# A minibinder against a Fusobacterium serine/threonine kinase

The target was a non-specific serine/threonine protein kinase from Fusobacterium, possibly a single domain of it. Its binding site was a largely helical surface rich in aromatic residues and leucines, with a few lysines among them.

Target sequence: MNKANISKIIKVLKDDYRSYVCVFKVDGDNKKYVYKESREKNTRKWQKFLNFFRGSESKREYYQMKKINSLGLKTAKPVFYDKNYLIYEYIEGNKPTIDDIDLVVKELQKIHSMGYLHGDSHIDNFLITPDKEIYIIDSKFQKNKYGKFGQIFEMMYLEDSVGIEINYDKKSFYYKGAMLLRKYLTFFQN

Starting minibinder: MTELEAAEIFFKGMIKLIENSIEARENSGDNSPKNRRLIRELKDLKKEVKRMLREVRRLLREEAAQ

Predicted starting complex, target first:
Amino acid sequence: MNKANISKIIKVLKDDYRSYVCVFKVDGDNKKYVYKESREKNTRKWQKFLNFFRGSESKREYYQMKKINSLGLKTAKPVFYDKNYLIYEYIEGNKPTIDDIDLVVKELQKIHSMGYLHGDSHIDNFLITPDKEIYIIDSKFQKNKYGKFGQIFEMMYLEDSVGIEINYDKKSFYYKGAMLLRKYLTFFQN
Amino acid sequence: MTELEAAEIFFKGMIKLIENSIEARENSGDNSPKNRRLIRELKDLKKEVKRMLREVRRLLREEAAQ
């Protein structure tokens, strides 16, 4: 299945100069799919050149989804990619609420216990299904080369994004180190 | 990789990030009081991170001596 098989657009999630994202169906299939397209905003030769050598963001996301699924973690199932677009199965889920935070924390702990990082552990980068399963989305999934500092920093980042206190180590040398990274990053928020 | 080895990587990476930020601001041509304050604050943060890195390296040397 590719772009040409889109028969019915169910809804448009994003449509701006940087990207287009929609939910769609194909004839003879009850499943919903997501079409995600990167749009060139800028014709600069330098940016085109860099994208050529790095490979496409669509390819990176496709193989990241395959990797996450292969580990037994929950994320979208990738279907197809091309130079500037990606198709994956739609996740029937919603943004987690404050009442769901313990489940999100448990899932992030699971990722960390396997030796990985989410890579962008903001609350908006998780989904919860009606069955109370947590799905990973918009991850920069990677091996954790920072040990407990990486783990605690991701808990700190999650806590900041949800706006209520969550339970993790806030007393150790690792927490102090993560606080210094957070302090550095605040120089770029103004 | 050990916990202390991971800590060394973490703090070394952070020092490099801070040094790059200081250099960019020093080379910007901005001589405002605000930019001078931000450079001073980044230099102070670099000192704090350097203290952490020294402690990590001390513990690594102690492990190697056992």

Two helices of the 66-residue binder met the site, which included target Phe149, Phe173, Leu180, Tyr184 and Phe187. Each trial edited one binder residue in the incumbent, the best design so far. All structures and outcomes were computed from models of the interface, and none was measured.

## Trial 1: tyrosine in place of Phe11

Phe11, in the binder's first helix, rested against target Phe149, Phe173 and Gly177. Tyrosine left predicted affinity about level, and the incumbent stayed. Tyr11 hydrogen-bonded to the backbone of target Phe173 and Gly177, but lost packing, including that of neighbouring residues against target Tyr146, may have cancelled the benefit.

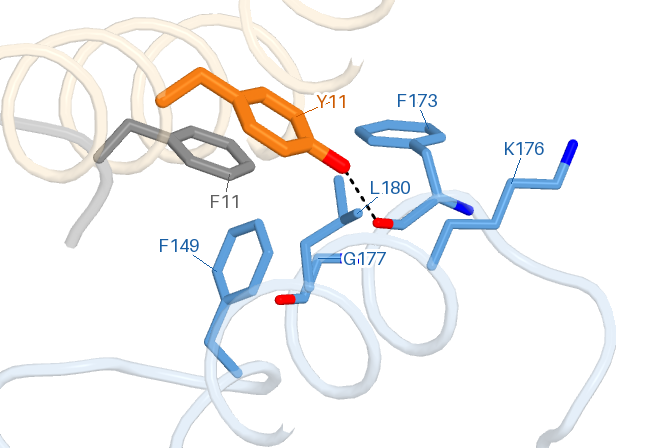
Tyrosine (orange) in place of Phe11 (gray), with target Phe149, Phe173 and Gly177 (blue). In every panel, a dashed line is a polar contact in that particular model; the text counts only contacts that most of the models share.

## Trial 2: isoleucine in place of Ser21

Ser21, farther along the first helix, formed a hydrogen bond with target Tyr184. The isoleucine variant was far inferior by the score. It had no reliable modelled placement, perhaps because a branched hydrocarbon needs more room and cannot supply that bond.

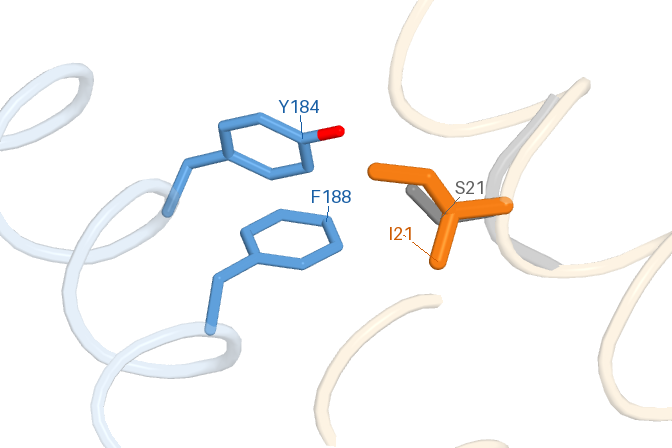
Isoleucine in place of Ser21, overlaid on the incumbent's pose, with target Tyr184 and Phe188.

## Trial 3: lysine in place of Ser21

Lysine put a long, positive side chain where serine had bonded to target Tyr184. Predicted affinity was much lower, and the binding geometry was uncertain. Polarity alone apparently could not substitute for serine's short reach.

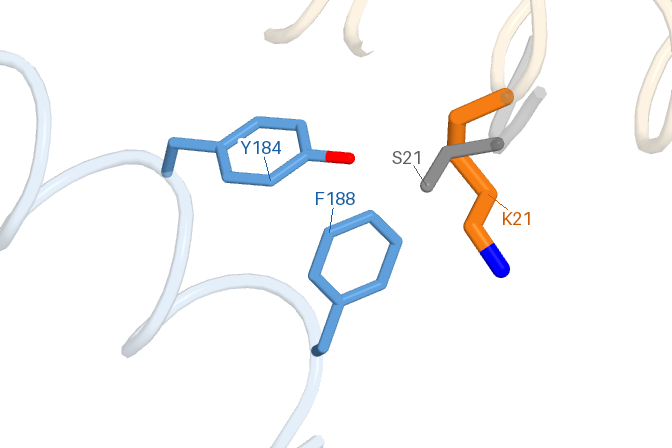
Lysine in place of Ser21, with target Tyr184 and Phe188.

## Trial 4: tyrosine in place of Met14

Met14, midway along the first helix, lay against target Leu180 and Leu181. With tyrosine, the design was greatly inferior by the score. No trustworthy complex emerged, possibly because a hydroxyl is costly to bury against leucine side chains.

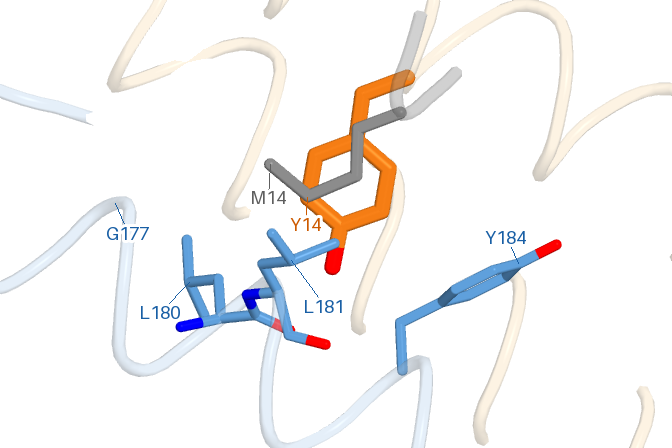
Tyrosine in place of Met14, with target Leu180, Leu181 and Tyr184.

## Trial 5: leucine in place of Ser21

Leucine, which favors helices, replaced the binder's hydrogen-bonding serine beside target Tyr184. Predicted affinity fell far below the incumbent's, with no dependable pose. Helix preference seemingly could not offset the added bulk and missing hydroxyl.

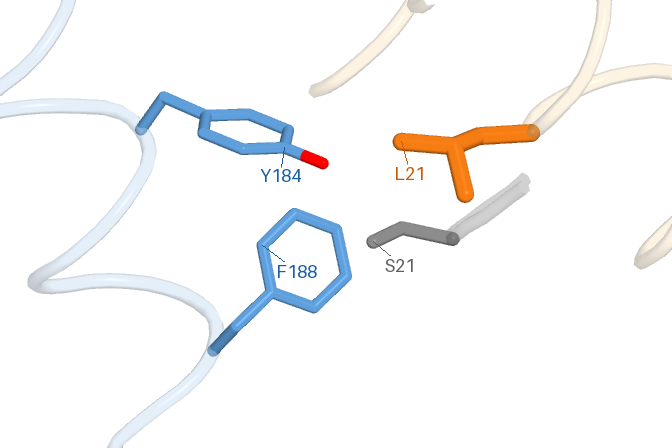
Leucine in place of Ser21, with target Tyr184 and Phe188.

## Trial 6: methionine in place of Ala7

Ala7, early in the first helix, touched target Phe149. Methionine was inferior by the score. It reached target Phe173 and Tyr174 instead, while binder Ile9 lost contact with target Tyr146, suggesting that the longer side chain displaced this end of the helix.

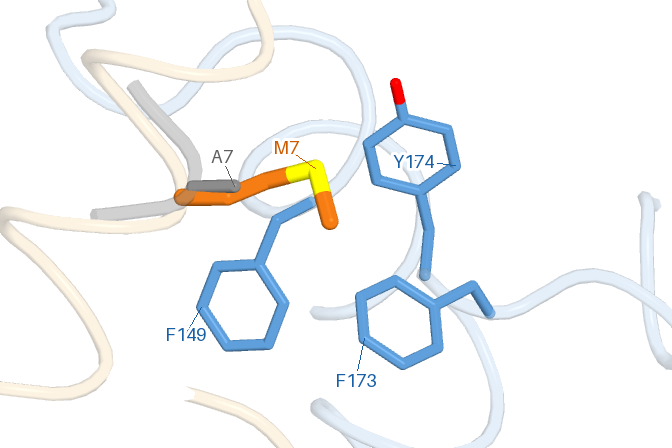
Methionine in place of Ala7, with target Phe149, Phe173 and Tyr174.

## Trial 7: arginine in place of Glu3

Near the binder's amino terminus, Glu3 lay against target Lys148 and hydrogen-bonded to target Tyr174. Arginine lowered predicted affinity sharply. The binder could not be placed with confidence; a positive charge near the lysine and loss of the glutamate's bond are plausible causes.

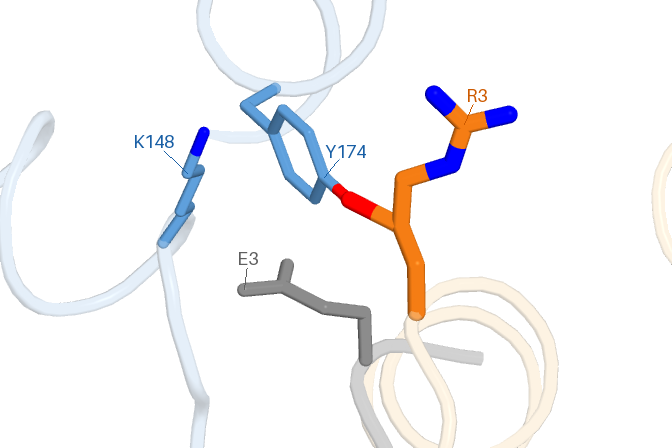
Arginine in place of Glu3, with target Lys148 and Tyr174.

## Trial 8: phenylalanine in place of Met14

Phenylalanine brought a nonpolar ring to the spot where methionine met target Leu180 and Leu181. The two designs were roughly equal by the score, so methionine stayed. Phe14 touched both leucines and also target Tyr184, although binder Leu17 lost its backbone hydrogen bond to that tyrosine. Since a ring was tolerated, the hydroxyl was probably the liability in trial 4.

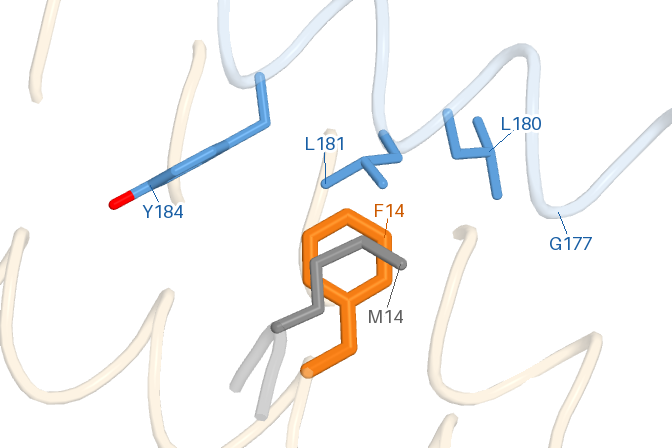
Phenylalanine in place of Met14, with target Leu180, Leu181 and Tyr184.

## Trial 9: tyrosine in place of Ser21

Tyrosine offered a hydroxyl, like the serine bonded to target Tyr184, but carried it on a large ring. Predicted affinity was far lower, and no credible arrangement was found. Together, the four replacements suggested that this position needed a small side chain with its hydroxyl close to the backbone.

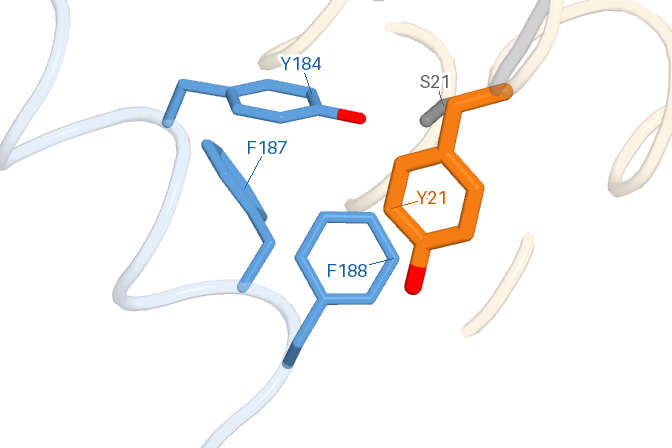
Tyrosine in place of Ser21, overlaid on the incumbent's pose, with target Tyr184, Phe187 and Phe188.

## Trial 10: tyrosine in place of Phe10

Phe10, in the first helix, nestled among target Tyr146, Phe149, Gly177 and Leu181. The tyrosine variant was superior by the score and became the incumbent. Tyr10 preserved those contacts and added a hydrogen bond to the backbone of Gly177. Glycine leaves its backbone accessible, and the gain likely came from reaching it without sacrificing packing, unlike in trial 1.

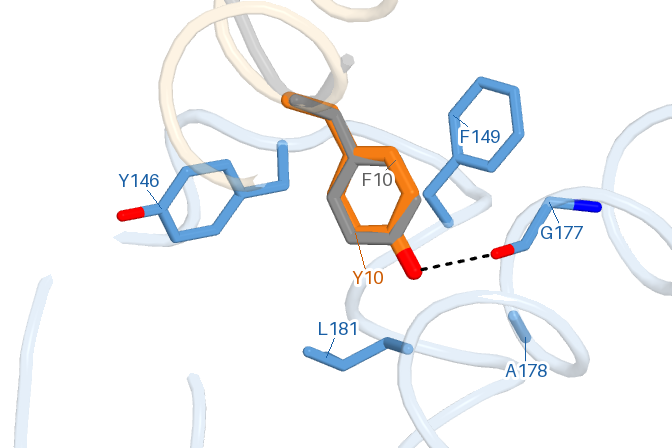
Tyrosine in place of Phe10, with target Tyr146, Phe149, Gly177 and Leu181.

## Trial 11: valine in place of Leu17

Leu17, in the first helix, met target Tyr184 through both packing and a backbone hydrogen bond. Predicted affinity was lower with valine. Both interactions survived, so the contacts did not explain the decline; valine's weaker helix preference may have contributed.

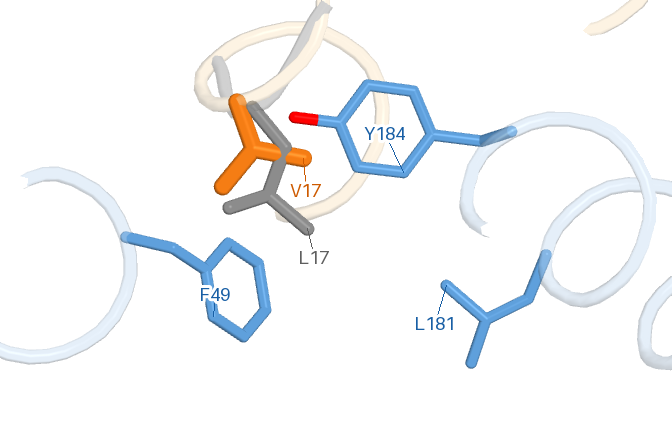
Valine in place of Leu17, with target Leu181 and Tyr184.

## Trial 12: asparagine in place of Glu41

Glu41, in the binder's second helix, leaned on target Phe187. Asparagine gave higher predicted affinity and was carried forward alongside Tyr10. It kept that contact, while binder Leu38 and Leu42 gained target Phe188 and binder Leu45 gained Phe187. Binder Leu17 lost its backbone bond to target Tyr184. A shorter, neutral side chain may have let the leucines settle closer to this aromatic patch.

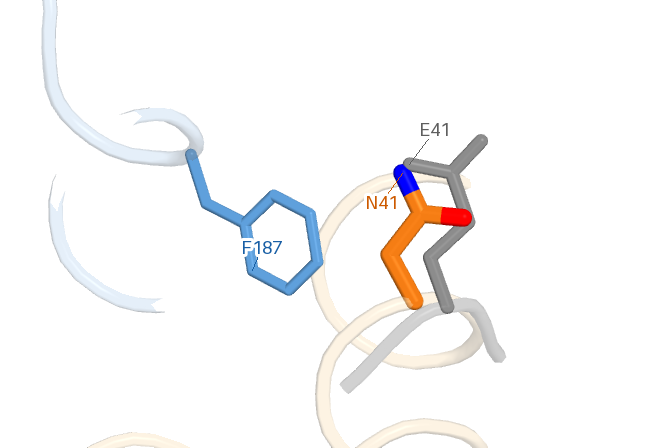
Asparagine in place of Glu41, with target Phe187.

## Trial 13: glycine in place of Glu3

In this incumbent, Glu3 only grazed target Lys148 and Tyr174. By the score, glycine was inferior. Its backbone hydrogen-bonded to Tyr174, and binder Glu55 gained target Phe173, so the contacts offered no clear explanation. Glycine's flexibility may have loosened the start of the helix.

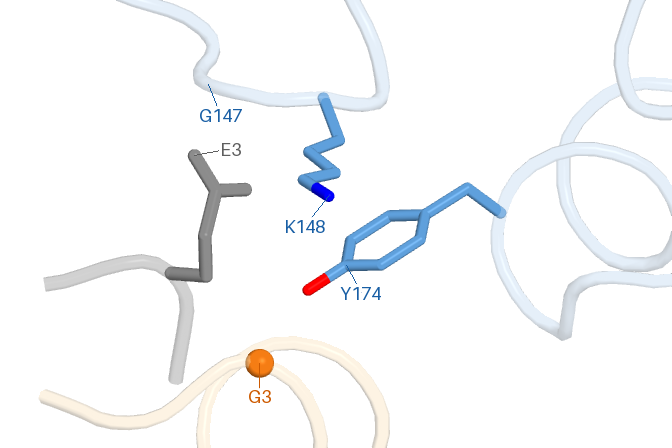
Glycine in place of Glu3, with target Gly147, Lys148 and Tyr174.

## Trial 14: glutamate in place of Tyr10

Tyr10 sat against target Tyr146, Phe149 and Gly177 and bonded to the glycine's backbone. Glutamate brought much lower predicted affinity, with no convincing pose. The likely cost was exchanging an aromatic ring for a charge in largely nonpolar surroundings.

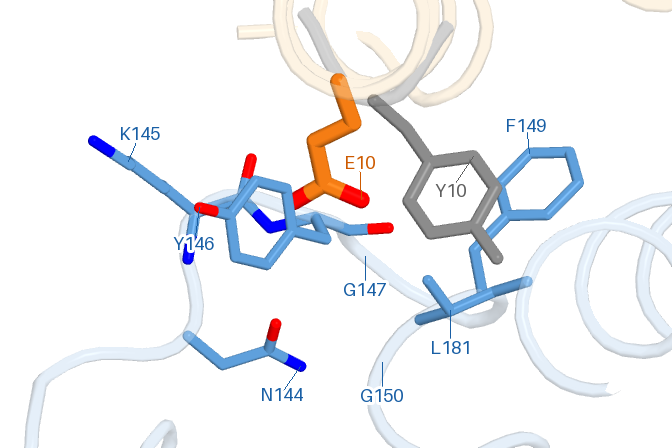
Glutamate in place of Tyr10, overlaid on the incumbent's pose, with target Tyr146, Phe149 and Leu181.

## Trial 15: phenylalanine in place of Leu17

Leu17 still rested on target Tyr184. Phenylalanine proved inferior by the score. It held that contact, but binder Leu38 parted from target Phe188. With both valine and phenylalanine behind it, leucine seemed to have the most suitable shape of the three.

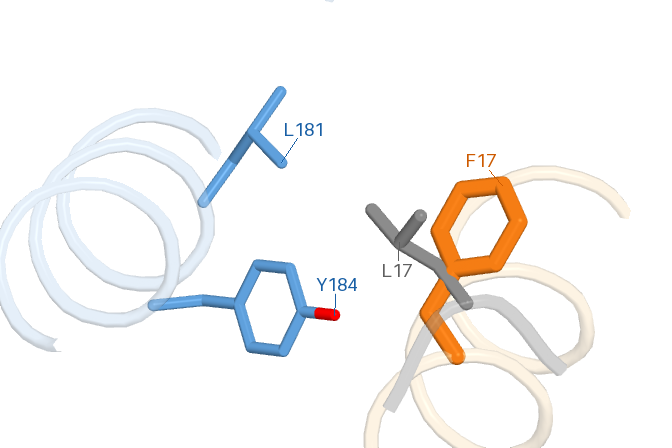
Phenylalanine in place of Leu17, with target Leu181 and Tyr184.

## Trial 16: alanine in place of Met52

Met52, in the second helix, contacted target Phe173. Predicted affinity was higher with alanine, and this variant became the incumbent. Ala52 scarcely reached target Phe173 and Leu180, while binder Glu55 now lay against Phe173. Removing bulk may have allowed neighbouring residues to fit around that ring.

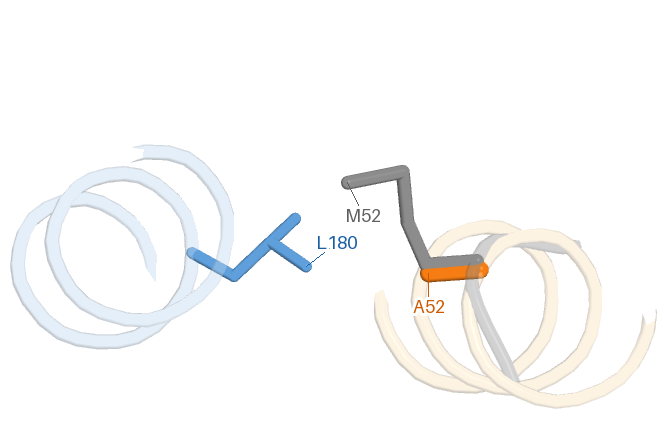
Alanine in place of Met52, with the previous binder overlaid on the new pose beside target Leu180.

## The design with Tyr10, Asn41 and Ala52

The best design overall carried tyrosine in place of Phe10, asparagine in place of Glu41 and alanine in place of Met52. It was far superior to the start by the score, and its interface was predicted with confidence.

Final sequence: MTELEAAEIYFKGMIKLIENSIEARENSGDNSPKNRRLIRNLKDLKKEVKRALREVRRLLREEAAQ

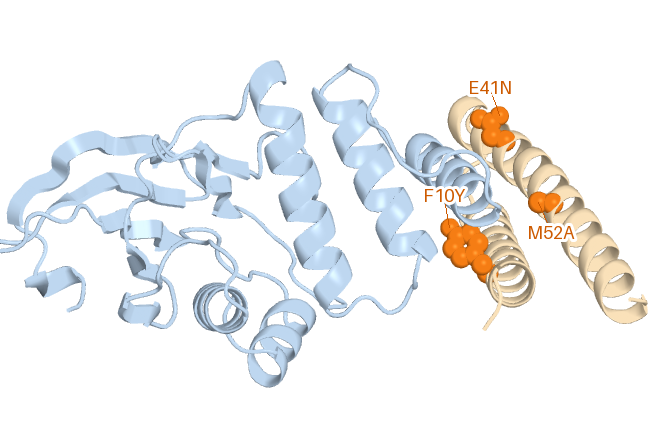
The final complex, with the target pale blue, the binder pale orange and the side chains that differ from the start as orange spheres.

## What this target wants from a binder

On the binder's first helix, the predictions favored tyrosine at position 10, packing against target Phe149 and bonding to the backbone of target Gly177. Position 11 accepted phenylalanine or tyrosine, whereas position 14 suited a nonpolar methionine or phenylalanine over target Leu180 and Leu181. Leucine at 17 and a small, hydrogen-bonding serine at 21 were preferred beside target Tyr184.

On the second helix, leucines at 38, 42 and 45 covered the patch of target Tyr184, Phe187 and Phe188, and binder Glu48 formed a salt bridge with target Lys183, although none of these positions was varied. The predictions favored shorter side chains among them: neutral asparagine at 41 and alanine at 52.

The edits to avoid, by predicted affinity, were larger residues at 21, tyrosine at 14, glutamate at 10, methionine at 7, valine or phenylalanine at 17, and arginine or glycine at 3.